# Editing a nanobody against a DUF2147 domain-containing protein

The target is a DUF2147 domain-containing protein from Flavobacteriaceae.

Target sequence: MKQLLLTFLCLITLISCAQNNDEIVGTWTVKNQYYEAEYEVVEYKGKFFGKIHYYNDGKNEYKGNNEKKDYFLTDVEKKGKKYINGKMYLPGGSYYEVIFTLKNKDKLEALMTVEGQPYKETWKRKKKK

Starting nanobody, numbered sequentially: QVQLVQSGGGLVQAGGSLRLSCAASVRISDFAYMGWYRQAPGKQRELVADITVYGKTDYADSGKGRFTISRDNAKNTVYLQMNRLKPEDTAVYYCHARYWGSPGLEAWGQGTQVTVSS

Predicted structure:
């Protein structure tokens, strides 16, 4: 009976460990008067990366390639409640420096540096269904 | 701040041609698109032409077939070639650029007068 309980607890802990995802991981949307987009944040080797599912600013439309390994957002590191050191690449090869803050489970604040000036926008978690 | 420095323009007789230039202080590949607007006396500013980072062009009806927008990434410059100019093309022409995915970040050139005499 003791050995069955210990084995059961180890299985539960292994299952629990296998299901932990950082809260930044997931699909996020942004929509404002200038553009709309859908991004996917993933974790790889302890850092976070982002793919573009969709982007449209009225002049450019981009739909993601789900087989592509090129990330527009790279090298994001969690540090406490913030996600720092992110590089948000543009098609021309330059990047915005970006810091993320989870305001809650469904709101991700992006603080970007564009030509030395900070600006913020909110990404909203895309719900299933 | 990004600087868009315009050159070209001036006085030309009807039927003539002008080439406007707009040089950016950053790589123009960092913009989602660039273009030209114009404003005649007593009128609202209107789009003339724009061009995306990928080279897709769009033209207002007033200049379609006479105006050509182009870009040179190596020189960080966008051009507006204006042919067969008419007196109604008289306006101040403004270069414009918009950044990717930013909440309304854009840049404007200082303006260049184009005057077409009959």
């Amino acid at each position: 009976m003791k050995q069955l309980l210990l084995t059961f607890l180890c299985l539960i802990t292994l299952i629990s460990c296998a299901q932990n995802n950082d809260e930044i991981v997931g699909t996020w949307t942004v929509k404002n008067q200038y553009y709309e987009a859908e991004y996917e944040v993933v974790e790889y080797k302890g850092k976070f990366f982002g793919k573009i599912h969709y982007y449209n600013d009225g002049k450019n439309e981009y739909k993601g390639n789900n087989e592509k390994k090129d990330y527009f957002l790279t090298d994001v590191e969690k540090k406490g409640k913030k996600y720092i050191n992110g590089k948000m690449y543009l098609p021309g090869g330059s990047y915005y420096e970006v810091i993320f803050t989870l305001k809650n489970k469904d709101k991700l604040e992006a603080l970007m540096t564009v030509e030395g000036q900070p600006y913020k926008e909110t990404w909203k978690r895309k719900k299933k269904k | 701040q990004v600087q868009l420095v315009q050159s070209g323009g001036g006085l030309v007789q009807a039927g003539g041609s002008l080439r406007l230039s707009c040089a950016a202080s950053v790589r123009i590949s960092d913009f989602a698109y660039m273009g030209w607007y114009r404003q005649a006396p007593g009128k609202q500013r209107e789009l003339v032409a724009d061009i995306t980072v990928y080279g897709k062009t769009d033209y207002a009806d007033s200049g379609k077939g006479r105006f050509t927008i182009s870009r040179d990434n190596a020189k960080n410059t966008v051009y507006l070639q204006m042919n067969r100019l008419k007196p109604e093309d008289t306006a101040v022409y403004y270069c414009h650029a918009r950044y990717w995915g930013s909440p309304g970040l854009e840049a404007w050139g200082q303006g260049t007068q184009v005057t077409v005499s009959s």

All structures and effects on binding described here come from computation, and none has been measured.

## Contacts across the CDRs

The binder's Tyr54, in CDR2, rests on the target's Pro91, and its Tyr99, in CDR3, lies against the target's Val114 and Glu115. What follows from p.Tyr54Ile + p.Tyr99Glu?

The pair is expected to reduce affinity greatly, and the starting design remains the incumbent. The variant cannot be placed reliably on the target. Losing aromatic surface and bringing a negative charge near the target's Glu115 could both contribute.

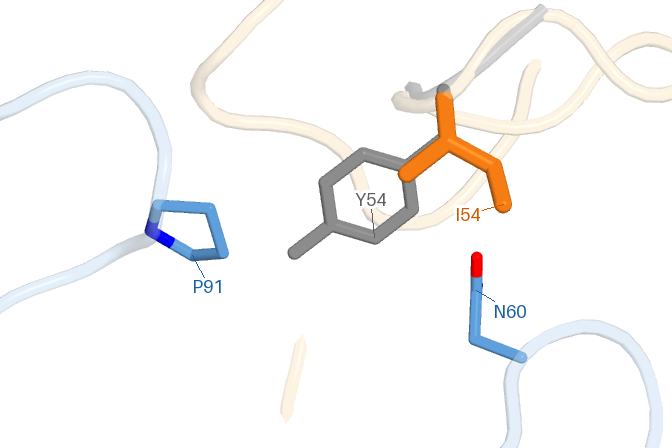
The p.Tyr54Ile site near target Asn60 and Pro91, with the variant laid onto the earlier pose (old side chain gray, new orange, target residues blue). Only one of the repeated predictions is pictured each time, with dashes for its possible hydrogen bonds; the discussion ignores those that don't recur across predictions.

In CDR1, Asp30 touches the target's Leu90 and hydrogen-bonds to its Ser94, while sitting near its like-charged Glu115. In CDR3, Arg98 leans on the target's Tyr34. How does p.Asp30Thr + p.Arg98Gly fare?

A large drop in affinity is expected, so the incumbent stays. No dependable binding geometry emerges. Glycine removes the arginine's contact surface and may loosen the loop, but the effects of the edits cannot be separated.

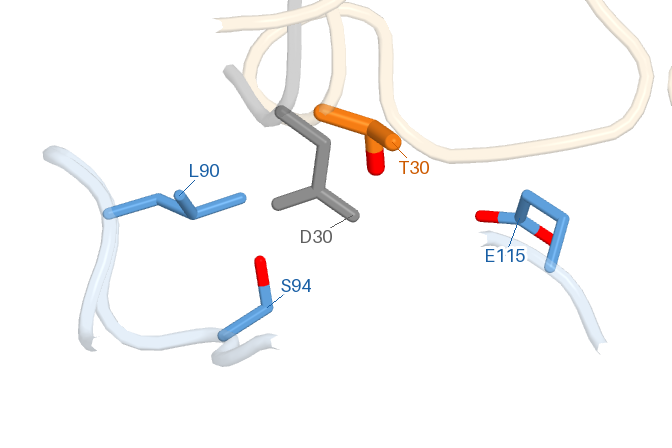
The p.Asp30Thr site with target Leu90, Ser94 and Glu115.

Tyr33 in CDR1 lies against the target's Lys59. What does p.Tyr33Arg do?

It is expected to reduce affinity and is dropped. The binding position becomes uncertain. An aromatic ring suits both the hydrocarbon stem and the charged tip of lysine, whereas arginine probably supports it less well and may repel it.

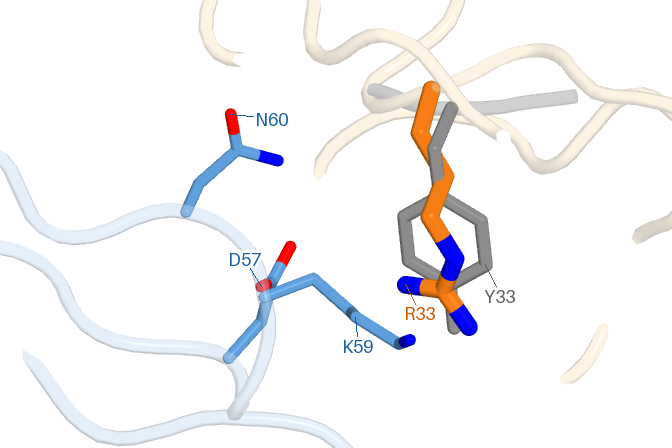
The p.Tyr33Arg site with target Asp57, Lys59 and Asn60.

## CDR3 and a CDR1 position

Pro103 in CDR3 sits against the target's Tyr119. What is the effect of p.Pro103Leu?

Expected affinity is essentially unchanged, and the incumbent stands. Leucine reaches the target's Asn32 and Tyr34 instead, apparently trading one contact surface for another of similar value.

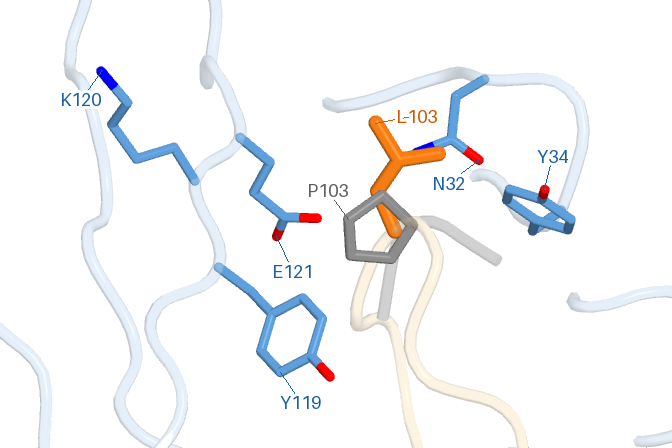
The p.Pro103Leu site with target Asn32, Tyr34 and Tyr119.

The binder's Tyr99 meets the target's Val114 and Glu115, while Leu105, also in CDR3, meets the target's Val114 and Tyr119. What comes of p.Tyr99Asn + p.Leu105Trp?

Together they are expected to reduce affinity sharply, and neither is kept. The model finds no convincing arrangement. Asparagine may cover the target's Val114 poorly, tryptophan may crowd it, or both.

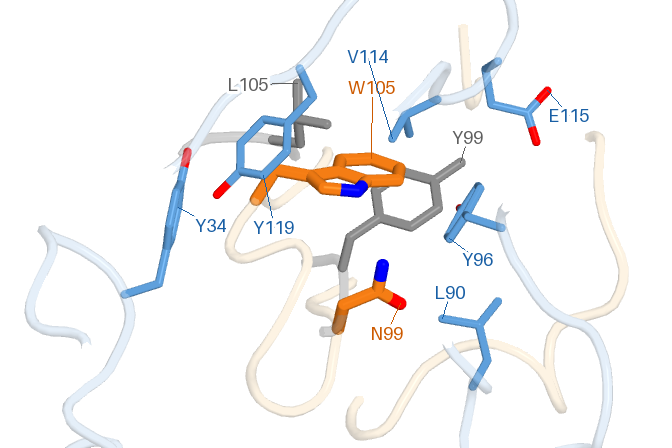
The p.Tyr99Asn + p.Leu105Trp sites with target Val114, Glu115 and Tyr119.

Returning to the binder's Pro103, beside the target's Tyr119, how does p.Pro103Ala compare?

This edit is expected to enhance affinity, and the variant becomes the incumbent. Alanine touches the target's Tyr34 and Tyr119 and forms a backbone hydrogen bond to the latter. Removing proline's ring frees a backbone NH, and a small side chain probably lets the loop settle closer.

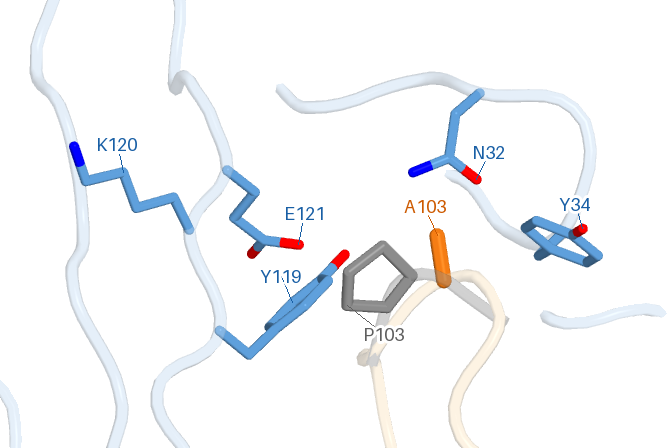
The p.Pro103Ala site with target Tyr34, Tyr119 and Glu121.

Ala32 in CDR1 hydrogen-bonds through its backbone to the target's Asn60, and the binder's Leu105 contacts the target's Val114 and Tyr119. What happens with p.Ala32Ser + p.Leu105Ala?

Enhanced affinity is expected, and both edits are carried forward. Serine keeps the backbone bond and adds hydrogen bonds to the target's Asp57 and Asn60, while Ala105 retains leucine's partners. The binder's Tyr54 gains contact with the target's Asn60, though its Ser102 contact and Ala103 backbone bond with the target's Tyr119 disappear. A hydroxyl plausibly suits this polar loop, but neither edit is tested alone.

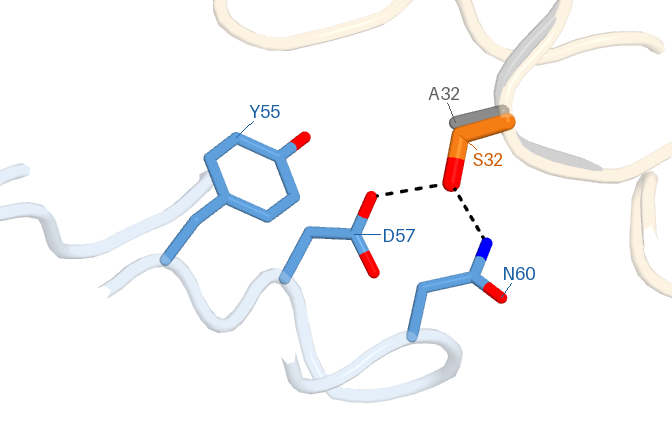
The p.Ala32Ser site with target Tyr55, Asp57 and Asn60.

## Beside the target's Val114

With the binder's Tyr99 lying against the target's Val114 and Glu115, what does p.Tyr99Leu do on its own?

It is expected to reduce affinity, leaving the incumbent in place. Leucine only grazes the target's Tyr55, Leu90 and Val114. Despite new contacts from the binder's N-terminus and CDR1, its Trp100 loses contact with the target's Leu90 and a backbone bond to the target's Tyr96. The broad tyrosine ring seems to help seat CDR3.

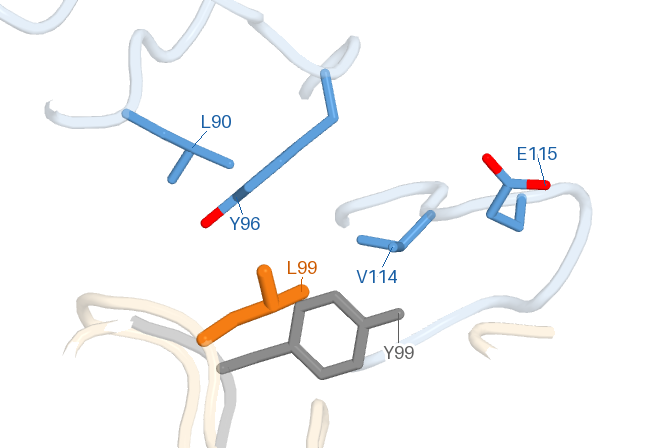
The p.Tyr99Leu site with target Leu90, Tyr96, Val114 and Glu115.

Asp58 in CDR2 forms a salt bridge with the target's Lys59. What if it changes along with the binder's Tyr99, in p.Asp58Tyr + p.Tyr99Leu?

Affinity is again expected to fall, and the variant is set aside. Tyr58 finds no stable partner, Leu99 makes only glancing contact, and the binder's Trp100 suffers the same losses. Since p.Tyr99Leu alone behaves similarly, the cost of the missing salt bridge is unclear.

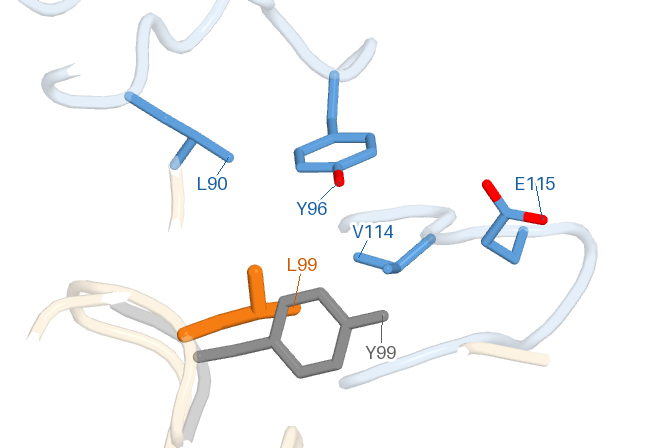
The p.Tyr99Leu site in the double variant, with target Leu90, Tyr96, Val114 and Glu115.

## Around the target's Lys59

The binder's Tyr33 flanks the target's Lys59. What is the result of p.Tyr33Asn?

The edit is expected to reduce affinity substantially and is not retained. Asparagine still touches the lysine, but the salt bridge from the binder's Asp58 is lost. A small amide probably cannot support the long lysine side chain as a ring does.

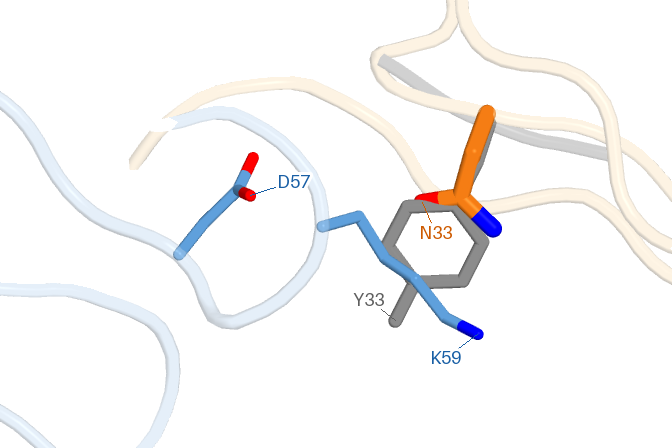
The p.Tyr33Asn site with target Asp57 and Lys59.

How does an acid fare against the same target lysine, in p.Tyr33Asp?

Here too a large reduction in affinity is expected, and the incumbent holds. Aspartate touches the target's Lys59 but sits near its negatively charged Asp57. The binder also loses the Asp58 salt bridge and the contact between its Arg98 and the target's Tyr34. With positive, neutral and negative replacements all predicted to be worse, loss of the ring is the likeliest common cause.

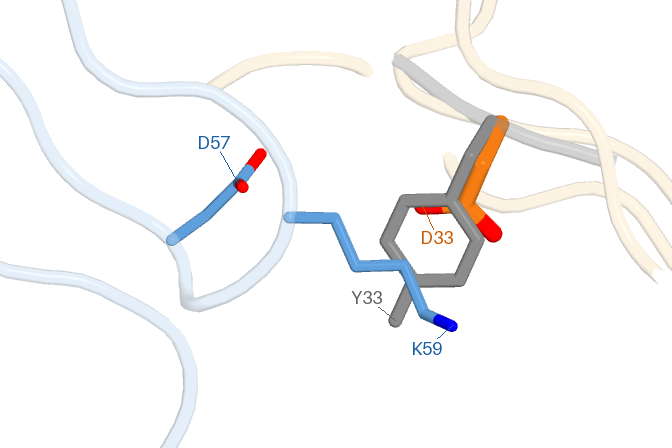
The p.Tyr33Asp site with target Asp57 and Lys59.

Asp50 in CDR2 both nestles against the target's Lys59 and forms a salt bridge with it. What does p.Asp50Glu change?

No appreciable change in affinity is expected, so aspartate stays. Glutamate preserves the salt bridge, while that from the binder's Asp58 lapses. Either acid appears to serve here, and the Asp58 bridge may not be essential.

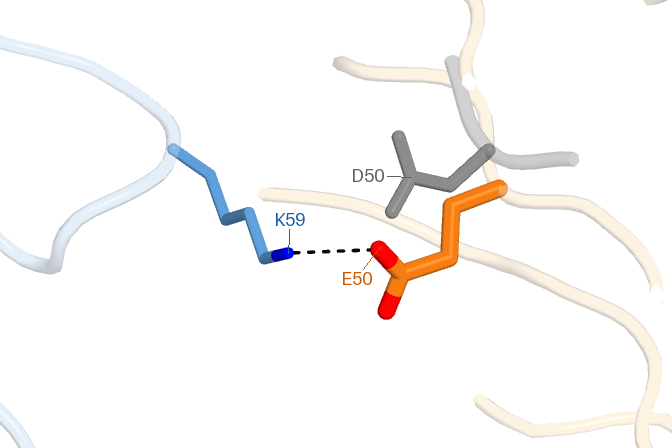
The p.Asp50Glu site with target Lys59.

Thr52 in CDR2 contacts the target's Lys59 and Asn60. Ser102 in CDR3 brushes the target's Tyr34, Tyr35, Tyr96, Met112, Val114 and Glu121. What follows from p.Thr52Tyr + p.Ser102His?

This combination is expected to reduce affinity severely and is discarded. Tyr52 keeps only the lysine contact, the binder's Asp58 bridge breaks, and His102 ends up against the target's Tyr39, Phe72 and Met88, away from serine's neighbours. The added bulk may force a different fit, though either edit could be responsible.

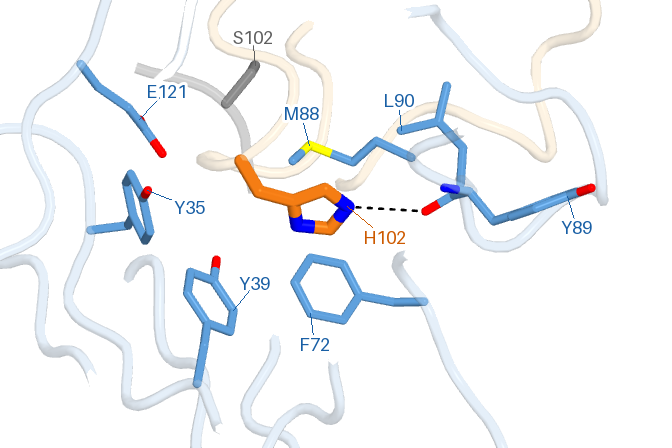
The p.Ser102His site with target Tyr39, Phe72 and Met88, with the old binder laid onto the new pose.

## Light contacts in CDR3 and CDR1

In the incumbent, Ala103 lightly touches the target's Tyr34, Met112, Tyr119, Lys120 and Glu121. How does p.Ala103Leu turn out?

Reduced affinity is expected, and alanine remains. Leucine merely skims the target's Tyr119, and the binder's Trp100 loses its backbone bond to the target's Tyr96. This agrees with the earlier variants, where leucine only matched proline, and suggests that a small residue lets the loop sit better.

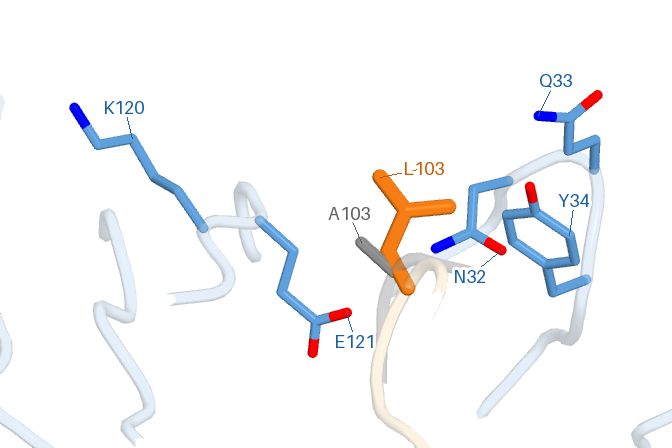
The p.Ala103Leu site with target Asn32, Tyr34, Lys120 and Glu121.

Arg27 in CDR1 makes faint contact with the target's Gly92 and Ser94. What is the effect of p.Arg27Leu?

Expected affinity stays about level, and the edit is not adopted. Leucine has the same faint contacts, while the binder's Tyr99 and Ser102 gain contact with the target's Tyr96. Position 27 seems too peripheral for this swap to matter.

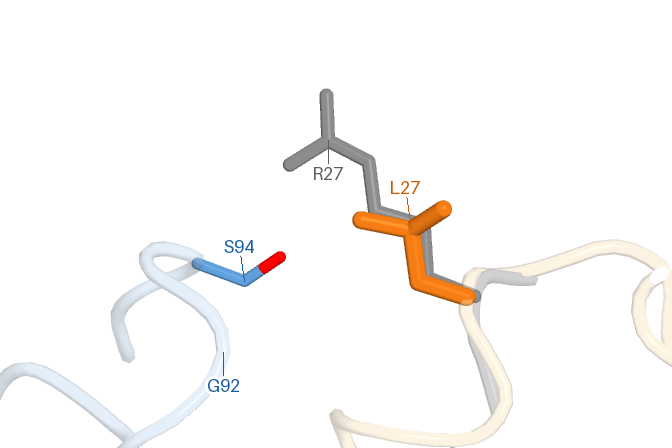
The p.Arg27Leu site with target Gly92 and Ser94.

The binder's Ser102 sits loosely among target residues that include Tyr35, Tyr96, Met112 and Val114. What does p.Ser102Ala do?

The edit is expected to enhance affinity and joins the incumbent. Alanine settles against the target's Tyr96 and Met112, although the binder's Gly101 gives up a backbone bond to the target's Tyr35. A methyl group probably suits these largely nonpolar surroundings better than a hydroxyl, which is costly to strip of water.

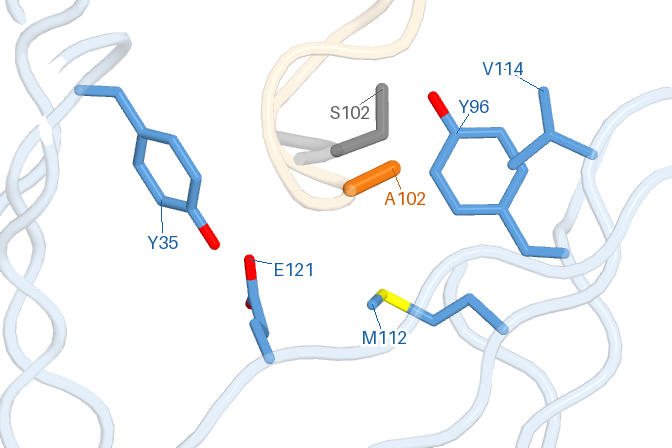
The p.Ser102Ala site with target Tyr35, Tyr96, Met112, Val114 and Glu121.

Gly104 in CDR3 just reaches the target's Tyr34. What comes of p.Gly104Met?

It is expected to reduce affinity, so glycine is kept. Methionine lies against the target's Tyr34 and Tyr119, but the binder's Ala102 leaves the target's Tyr96, and its Ala103 loses a backbone bond to the target's Glu121. The new contacts seem to come at the expense of the loop's fit.

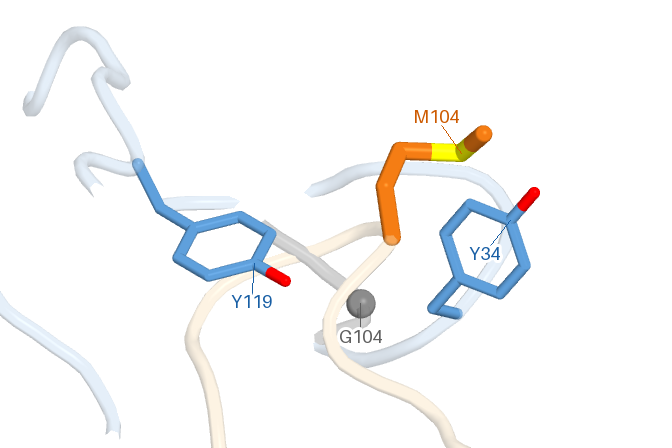
The p.Gly104Met site with target Tyr34 and Tyr119.

At that same glycine beside the target's Tyr34, how does p.Gly104His fare?

Lower affinity is expected here as well, and the incumbent is unchanged. Histidine rests on the target's Tyr34, and the contacts alone do not explain the decline. Both replacements may interfere with a backbone shape that glycine adopts easily.

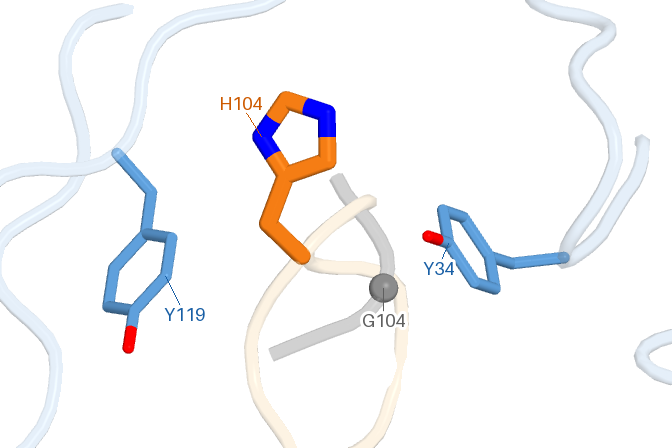
The p.Gly104His site with target Tyr34 and Tyr119.

## The whole interface

The best design carries p.Ala32Ser + p.Ser102Ala + p.Pro103Ala + p.Leu105Ala. It has a confidently modelled interface, and the edits together are expected to enhance affinity greatly over the start.

Final sequence: QVQLVQSGGGLVQAGGSLRLSCAASVRISDFSYMGWYRQAPGKQRELVADITVYGKTDYADSGKGRFTISRDNAKNTVYLQMNRLKPEDTAVYYCHARYWGAAGAEAWGQGTQVTVSS

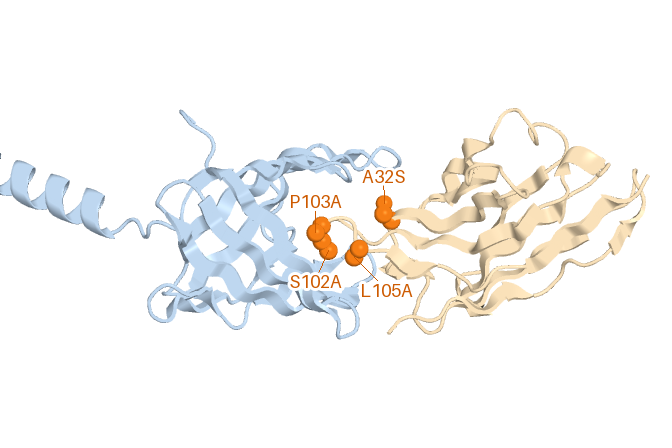
The final complex, with the target pale blue, the binder pale orange and the side chains that differ from the start as orange spheres.

Around the target's Lys59, the predictions favor a tyrosine ring at binder position 33 and an acid at 50, with Thr52 and Asp58 alongside. Serine at 32 offers hydrogen bonds to the target's Asp57 and Asn60, though its benefit is seen only together with Ala105.

In CDR3, they favor Tyr99 against the target's Tyr96, Val114 and Glu115. The binder's Trp100, never edited, spans the target's Tyr55, Asn60, Leu90 and Pro91, and its backbone bond to the target's Tyr96 is lost in several variants predicted to be weaker. The stretch that follows does best with small residues: Ala102 against the target's Tyr96 and Met112, Ala103 bonding through its backbone to the target's Glu121, glycine at 104, and Ala105 against the target's Val114 and Tyr119.

The predictions argue against trading Tyr33 for a charged or small polar residue, swapping Tyr99 for leucine, or adding bulk at 103 and 104. The binder's Asp30, Thr52, Tyr54 and Arg98 change only in unfavorable pairs, so keeping them is prudent, although their individual worth is unresolved.